The target was CcmK, a shell protein of the cyanobacterial carboxysome, and the binder was a 69-residue minibinder.

Target sequence: MTIAIGMVQVKGYPSALQVADGMVKAAQVTVVSCESIGAAYWTVVIRGDVAEVNAAVAAGIDAVRSVHGGEVVSHQIIARPEGNLEPVLPINPDAAARLDDYLL

Starting binder: ESELVLYFKSKKEAYRFIKETERKLKKKGAKNIFSFLFKEKAKDGSDEEIYILNFLLKGKPKIIIFIIN

The site covered a largely hydrophobic face of the target's sheet, including I5, M7, V32, I37 and I78, and continued through P81 to P90 into the helical end of the chain, around L99, Y102 and L103. The binder met it with four strands and a helix. All structures and outcomes described here were computed, not measured. Each trial mutated the template, meaning the best binder up to that point, and was compared with it.

Trial 1 made E48L in the binder's third strand, where the glutamate formed a salt bridge with target R80. Predicted binding was about the same, and the mutation was not kept. Leucine lay against target R80 and P81, so nonpolar contact may have made up for the lost charge pair.

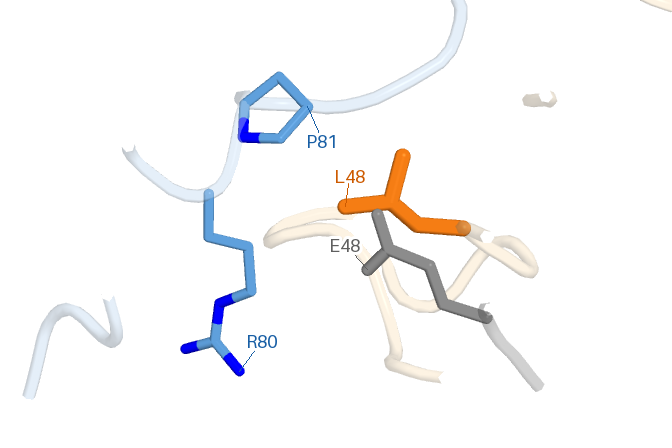
E48L beside target R80 and P81, with the old side chain in gray, the new one in orange and target residues in blue. Dashes in these pictures mark polar contacts in a single prediction; some don't hold up in repeat predictions, and the text doesn't count them.

Trial 2 reversed a charge in the binder's helix with E13K, at a residue that rested on target P90. The predicted affinity hardly moved, so the template stood. Lysine found no lasting contact with the target, which suggested that this position contributed little.

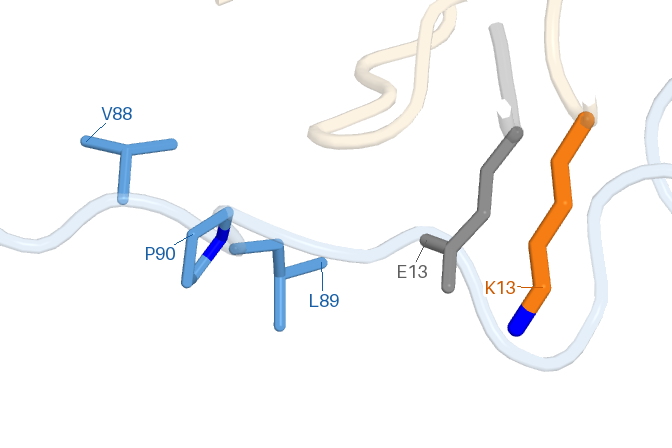
E13K with target V88, L89 and P90.

In trial 3, F38L replaced a second-strand phenylalanine that packed against target I5 and R47. The variant was a comparable predicted binder and was set aside. Leucine kept target I5 and exchanged R47 for V32, apparently supplying enough hydrophobic surface for this pose.

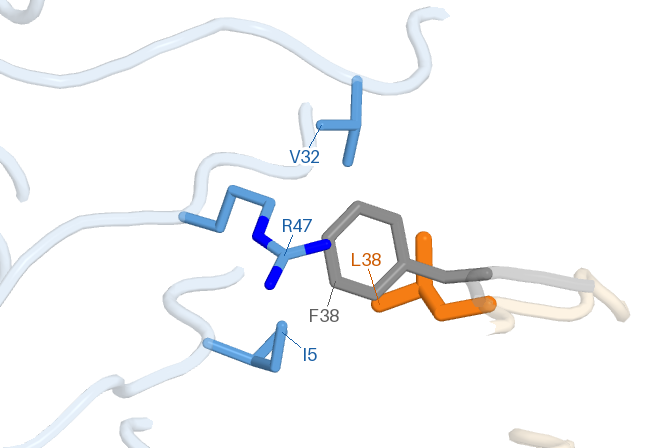
F38L with target I5, V32 and R47.

Trial 4 tested I64M in the fourth strand, where isoleucine lay against target Y102. It was predicted to bind worse and was dropped. The complex could not be modeled with confidence, so the new contacts were unknown. A flexible methionine may have supported the strand less well than the beta-branched isoleucine.

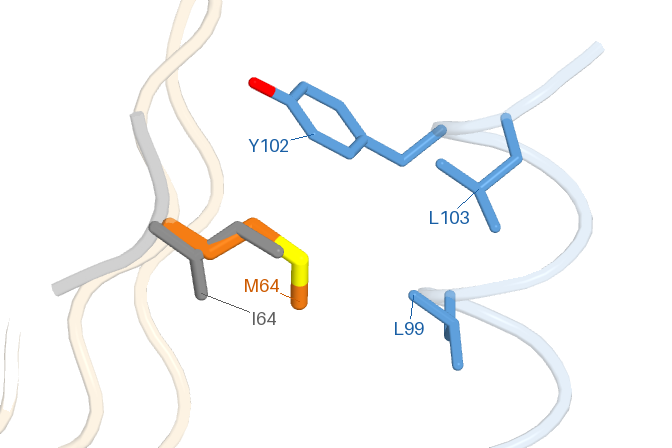
I64M near target L99, Y102 and L103.

Trial 5 combined T21V+E40Y+I65M. Binder T21 touched target L99, E40 touched target I3 and formed a salt bridge with R47, and I65 covered target M7 and I78. The result was a predicted loss, and the template stayed. No reliable binding arrangement emerged. Removing the salt bridge was one possible cause, but it could not be separated from the other changes.

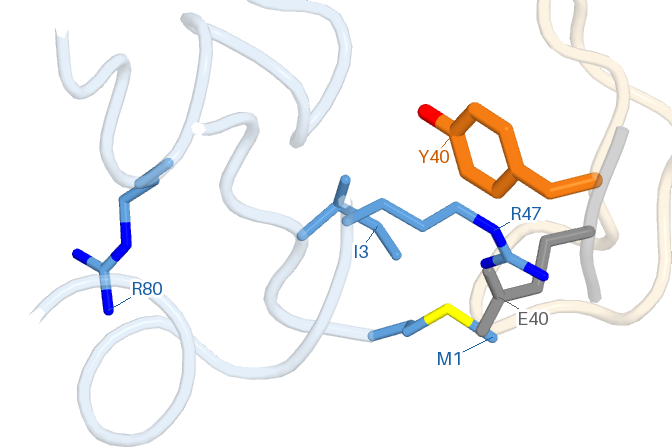
E40Y with target M1, I3, R47 and R80.

Trial 6 introduced S35T at a second-strand position with no steady hold on the target. This was a better predicted binder and became the template. Threonine made no steady contact either, and a few contacts elsewhere disappeared, including a hydrogen bond from binder N32 to the backbone of target I37. The contacts did not explain the gain, though threonine's preference for strands may have steadied the binder's sheet.

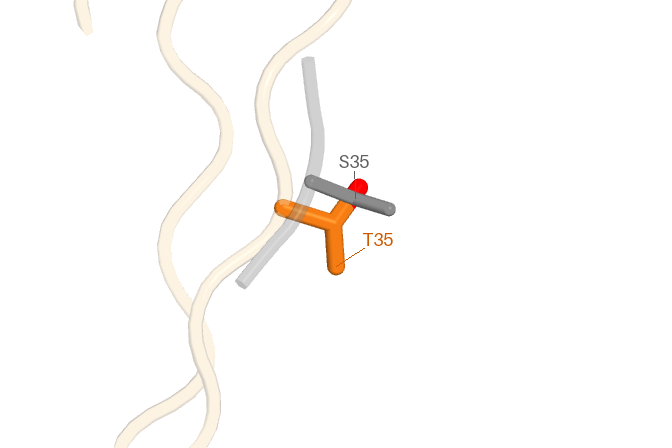
S35T, with no target residue close enough to be drawn.

Trial 7 made E3I just ahead of the first strand, where glutamate touched target Q76. Predicted affinity was lower, and the mutation was discarded. Isoleucine still reached only Q76. Elsewhere, binder N32 regained its hydrogen bond, and binder I65 replaced I52 against target M7. Branching close to the backbone may have been awkward here, but the contacts gave no clear cause.

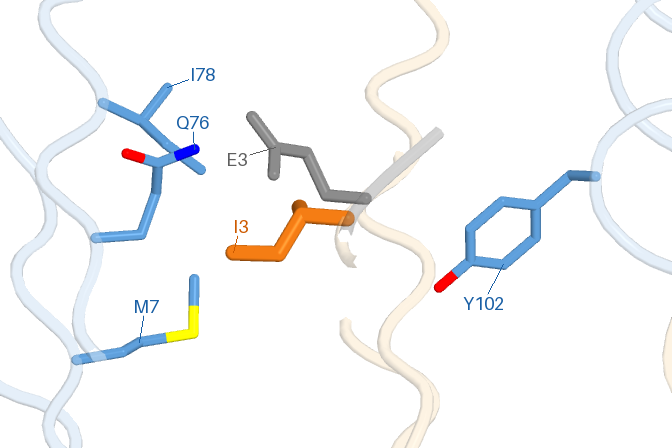
E3I with target M7, Q76, I78 and Y102.

Trial 8 placed Y7P in the first strand. On this template, the tyrosine leaned on target P87 and made a backbone hydrogen bond with target N92. The variant was a poorer predicted binder and went no further. Proline only grazed target N92 and R98. It lacks an amide hydrogen and restricts the backbone, so it probably disrupted the strand as well as removing the aromatic contact.

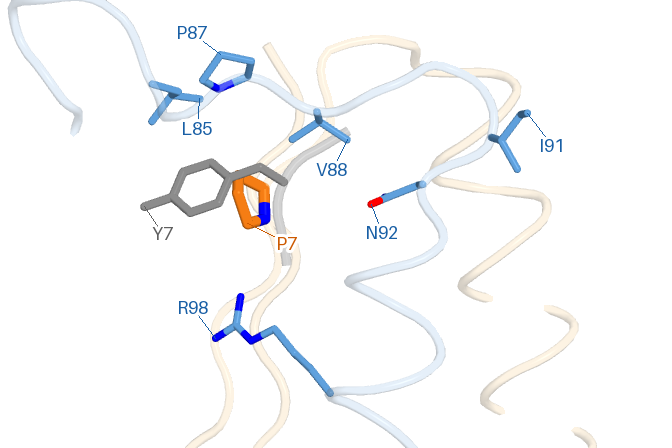
Y7P with target residues including P87, V88, N92 and R98.

Trial 9 joined F8Y+I52K+L57M. Binder F8 brushed target I91 and A95, I52 sat on target M7, and L57 met target L103. Together they brought a large predicted loss, leaving the template unchanged. The model gave no dependable placement of the binder. Lysine would have put a charge against the hydrophobic sheet, a plausible cost, although it was never tested alone.

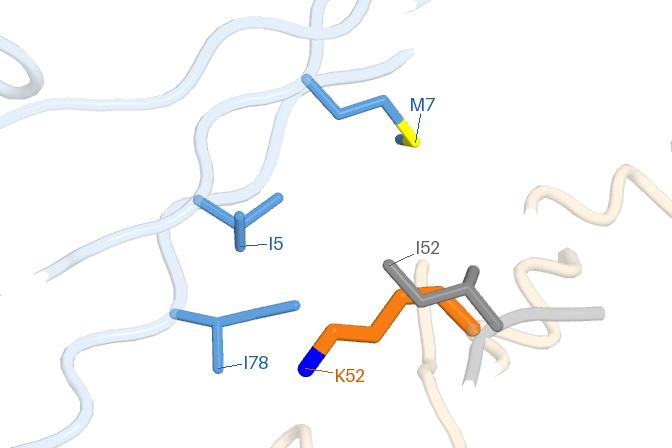
I52K with target I5, M7 and I78.

Trial 10 tested N32R+F55Y+I63R. Binder N32 touched target I37, F55 touched target L103, and I63 lay on target M7 while forming a backbone hydrogen bond with Y102. The combination was predicted to bind worse and was not adopted. The binder shifted, leaving R32 in faint contact with target I37 and Y55 with no steady partner. Binder R63 kept the backbone bond but traded target M7 for I78 and a hydrogen bond to Q76. The added polarity may have suited these nonpolar surfaces poorly.

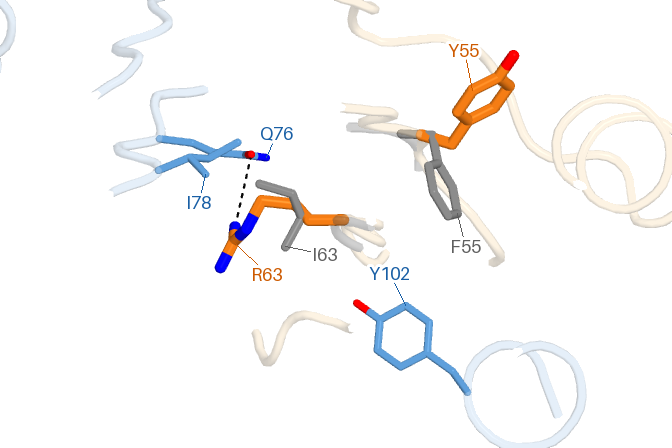
I63R and F55Y with target Q76, I78 and Y102, the old binder laid onto the new pose.

Trial 11 combined I33S+E48Y+F55I. Binder I33 had no steady target contact, E48 was paired with target R80, and F55 rested on target L103. Predicted affinity was far higher, and all three mutations entered the template. Binder Y48 packed against target E82, while S33 and I55 lightly touched target I37, with I55 also grazing L103. The pose shifted, bringing binder K31 onto target I37 and binder L37 onto target V32 and V45, while binder K28, N32 and F34 lost contacts. Better seating of the second strand may have produced the gain, but no single mutation could be credited.

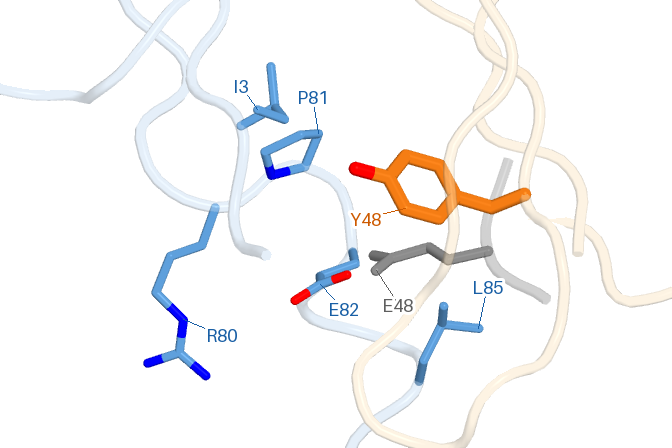
E48Y with target I3, R80, P81, E82 and L85.

Trial 12 made Y7A+P61S+N69Q. Binder Y7 now skimmed target R80, P81, G83 and N92, P61 lay against target Q9 and Y41, and the terminal N69 had no regular partner. The variant was a much poorer predicted binder and was abandoned. Yet binder A7 and I67 met target N84 and L85, Q69 reached L85, and S61 kept target Y41 while hydrogen bonding to Q9. These contacts did not account for the loss. Giving up the tyrosine's bulk or the proline's rigidity may have weakened the binder's own fold.

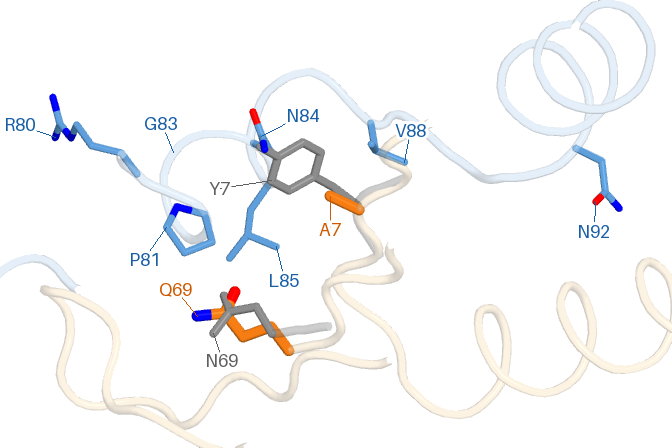
Y7A and N69Q with target residues including P81, N84, L85 and N92.

Trial 13 applied V5I+L6A+A42V. Binder V5 made a backbone hydrogen bond with target R98, L6 packed against target N92 and A95, and A42 barely reached target M1 and E82. This was predicted to bind far worse, and the template was retained. Binder I5 touched target I78 but lost the bond, and neither A6 nor V42 held a contact. Binder L4, F17 and E40 also lost their packing on target R98, A96 and R47, respectively. The changes together seemed to loosen the grip on the target's terminal helix.

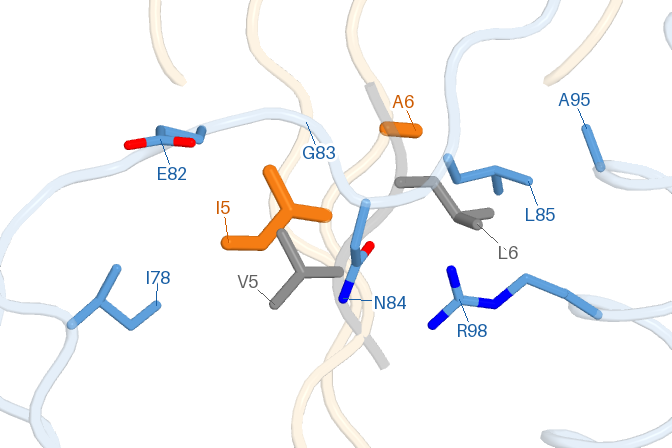
V5I and L6A with target residues including I78, A95 and R98.

Trial 14 tried L56I in the third strand, where leucine nestled against target I37 and Y41. A predicted loss followed, so leucine stayed. Isoleucine touched the same residues, and any explanation had to be subtler than a missing contact. Moving the branch nearer the backbone may have spoiled the fit.

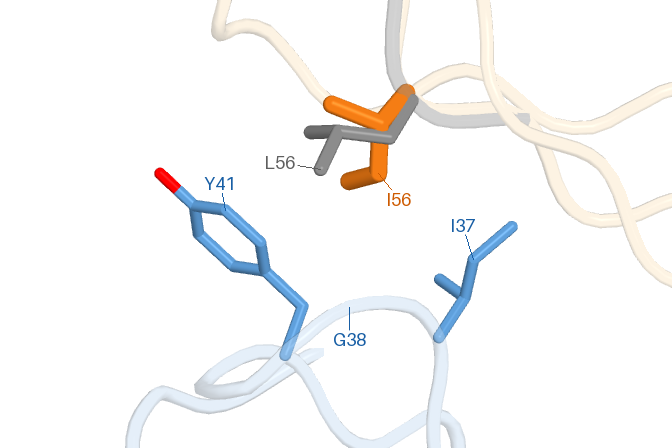
L56I with target I37, G38 and Y41.

Trial 15 combined V5F+G59A+N69H. Binder V5 had its backbone bond to target R98, G59 just touched target Y41, and N69 lacked a steady contact. Predicted affinity was lower, and none of the three was kept. Binder F5 met target I78 without the R98 bond, A59 and H69 added no contacts, and binder E40 no longer packed on target R47. As in trial 13, a larger residue at position 5 may have displaced the strand, though neither trial isolated that change.

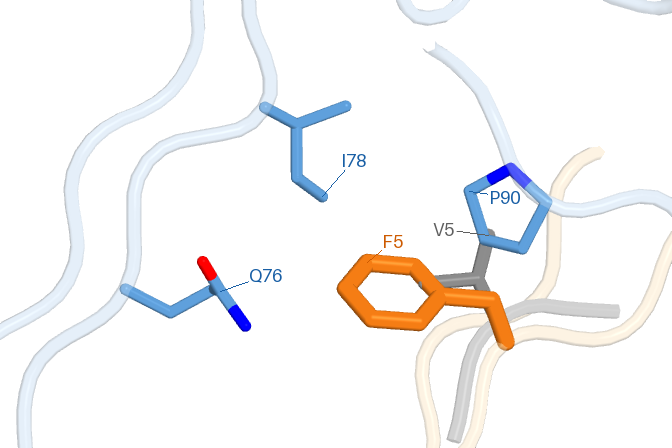
V5F with target Q76, I78 and P90.

Trial 16 made F38H, at a ring that in the current pose covered target I3, I5, V32 and R47. The predicted loss was large, and phenylalanine remained. Histidine kept the other partners but not target I3, and binder E40 lost its packing against R47. A smaller, polar ring probably suited this mostly hydrophobic patch less well.

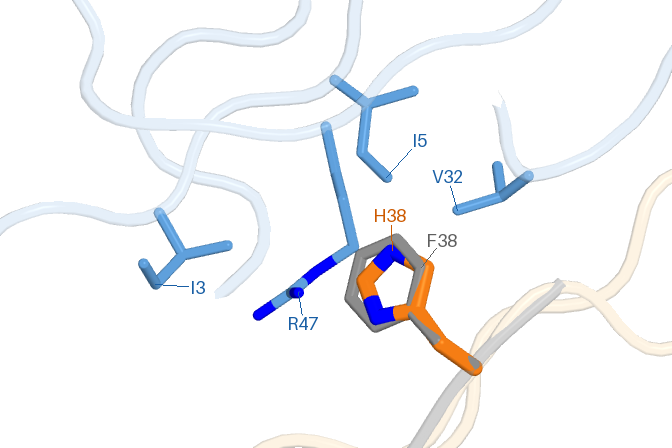
F38H with target I3, I5, V32 and R47.

Trial 17 substituted F38W for the same phenylalanine over target I3, I5, V32 and R47. It was predicted to bind much worse and was rejected. Tryptophan also missed target I3, while binder L37, E40 and I50 lost their packing on target V45, R47 and P81, respectively. The larger ring may have propped the sheets apart. Together with leucine's neutral result in the earlier pose, this pointed to a need for a nonpolar residue of moderate size.

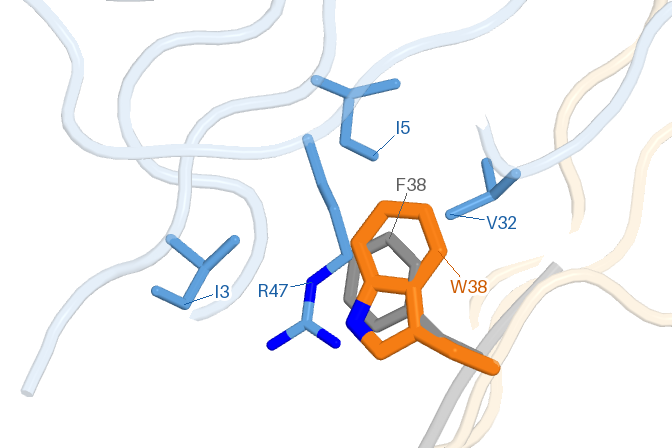
F38W with target I3, I5, V32 and R47.

Trial 18 made E3L, where the glutamate still touched only target Q76. The variant was a better predicted binder and became the template. Leucine kept Q76 and also reached target M7 and I78, and binder Y7 gained a hydrogen bond to target N84. Branching farther from the backbone may have let leucine cover hydrophobic surface that isoleucine had missed, although trial 7 used an earlier template.

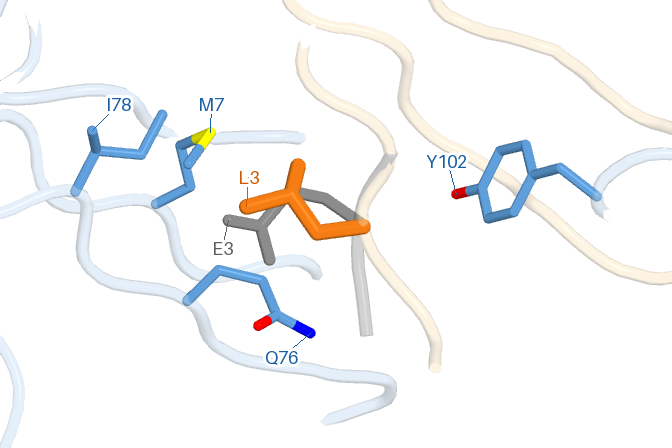
E3L with target M7, Q76, I78 and Y102.

The best design overall carried E3L+I33S+S35T+E48Y+F55I. Its interface was modeled with confidence, and it was predicted to bind far better than the starting binder.

Final binder: ESLLVLYFKSKKEAYRFIKETERKLKKKGAKNSFTFLFKEKAKDGSDYEIYILNILLKGKPKIIIFIIN

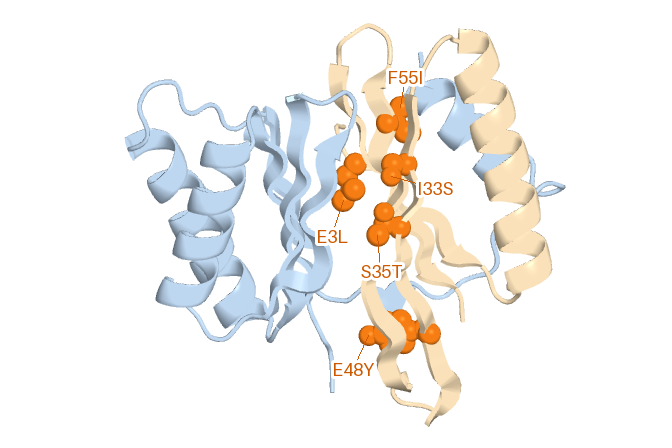
The final complex, with the target in pale blue, the binder in pale orange and the side chains that differ from the start as orange spheres.

For this target, the predictions favored nonpolar side chains closely fitted to the exposed sheet. The clearest cases were binder L3 on target M7, Q76 and I78, binder F38 on target I3, I5, V32 and R47, and binder L56 on target I37 and Y41. Binder L37, I50 and I65 extended this cover, and the salt bridge from binder E40 to target R47 bordered it. At the target's helical end, binder L4, F17, L25, L57 and I64 lay against the surface formed by L99, Y102 and L103, supported by backbone hydrogen bonds to target Y102 and a salt bridge from binder K24 to target D100. Many of these contacts were never tested singly.

The predictions also favored threonine at binder position 35 and the joint change I33S+E48Y+F55I, while the salt bridge to target R80 appeared dispensable. They argued against isoleucine at binder positions 3 and 56, histidine or tryptophan at 38, proline at 7 and methionine at 64. With less certainty, since the evidence came from combined mutations, they discouraged larger residues at binder position 5, alanine at 6, and charges at 52 and 63, where the binder faced the target's hydrophobic sheet.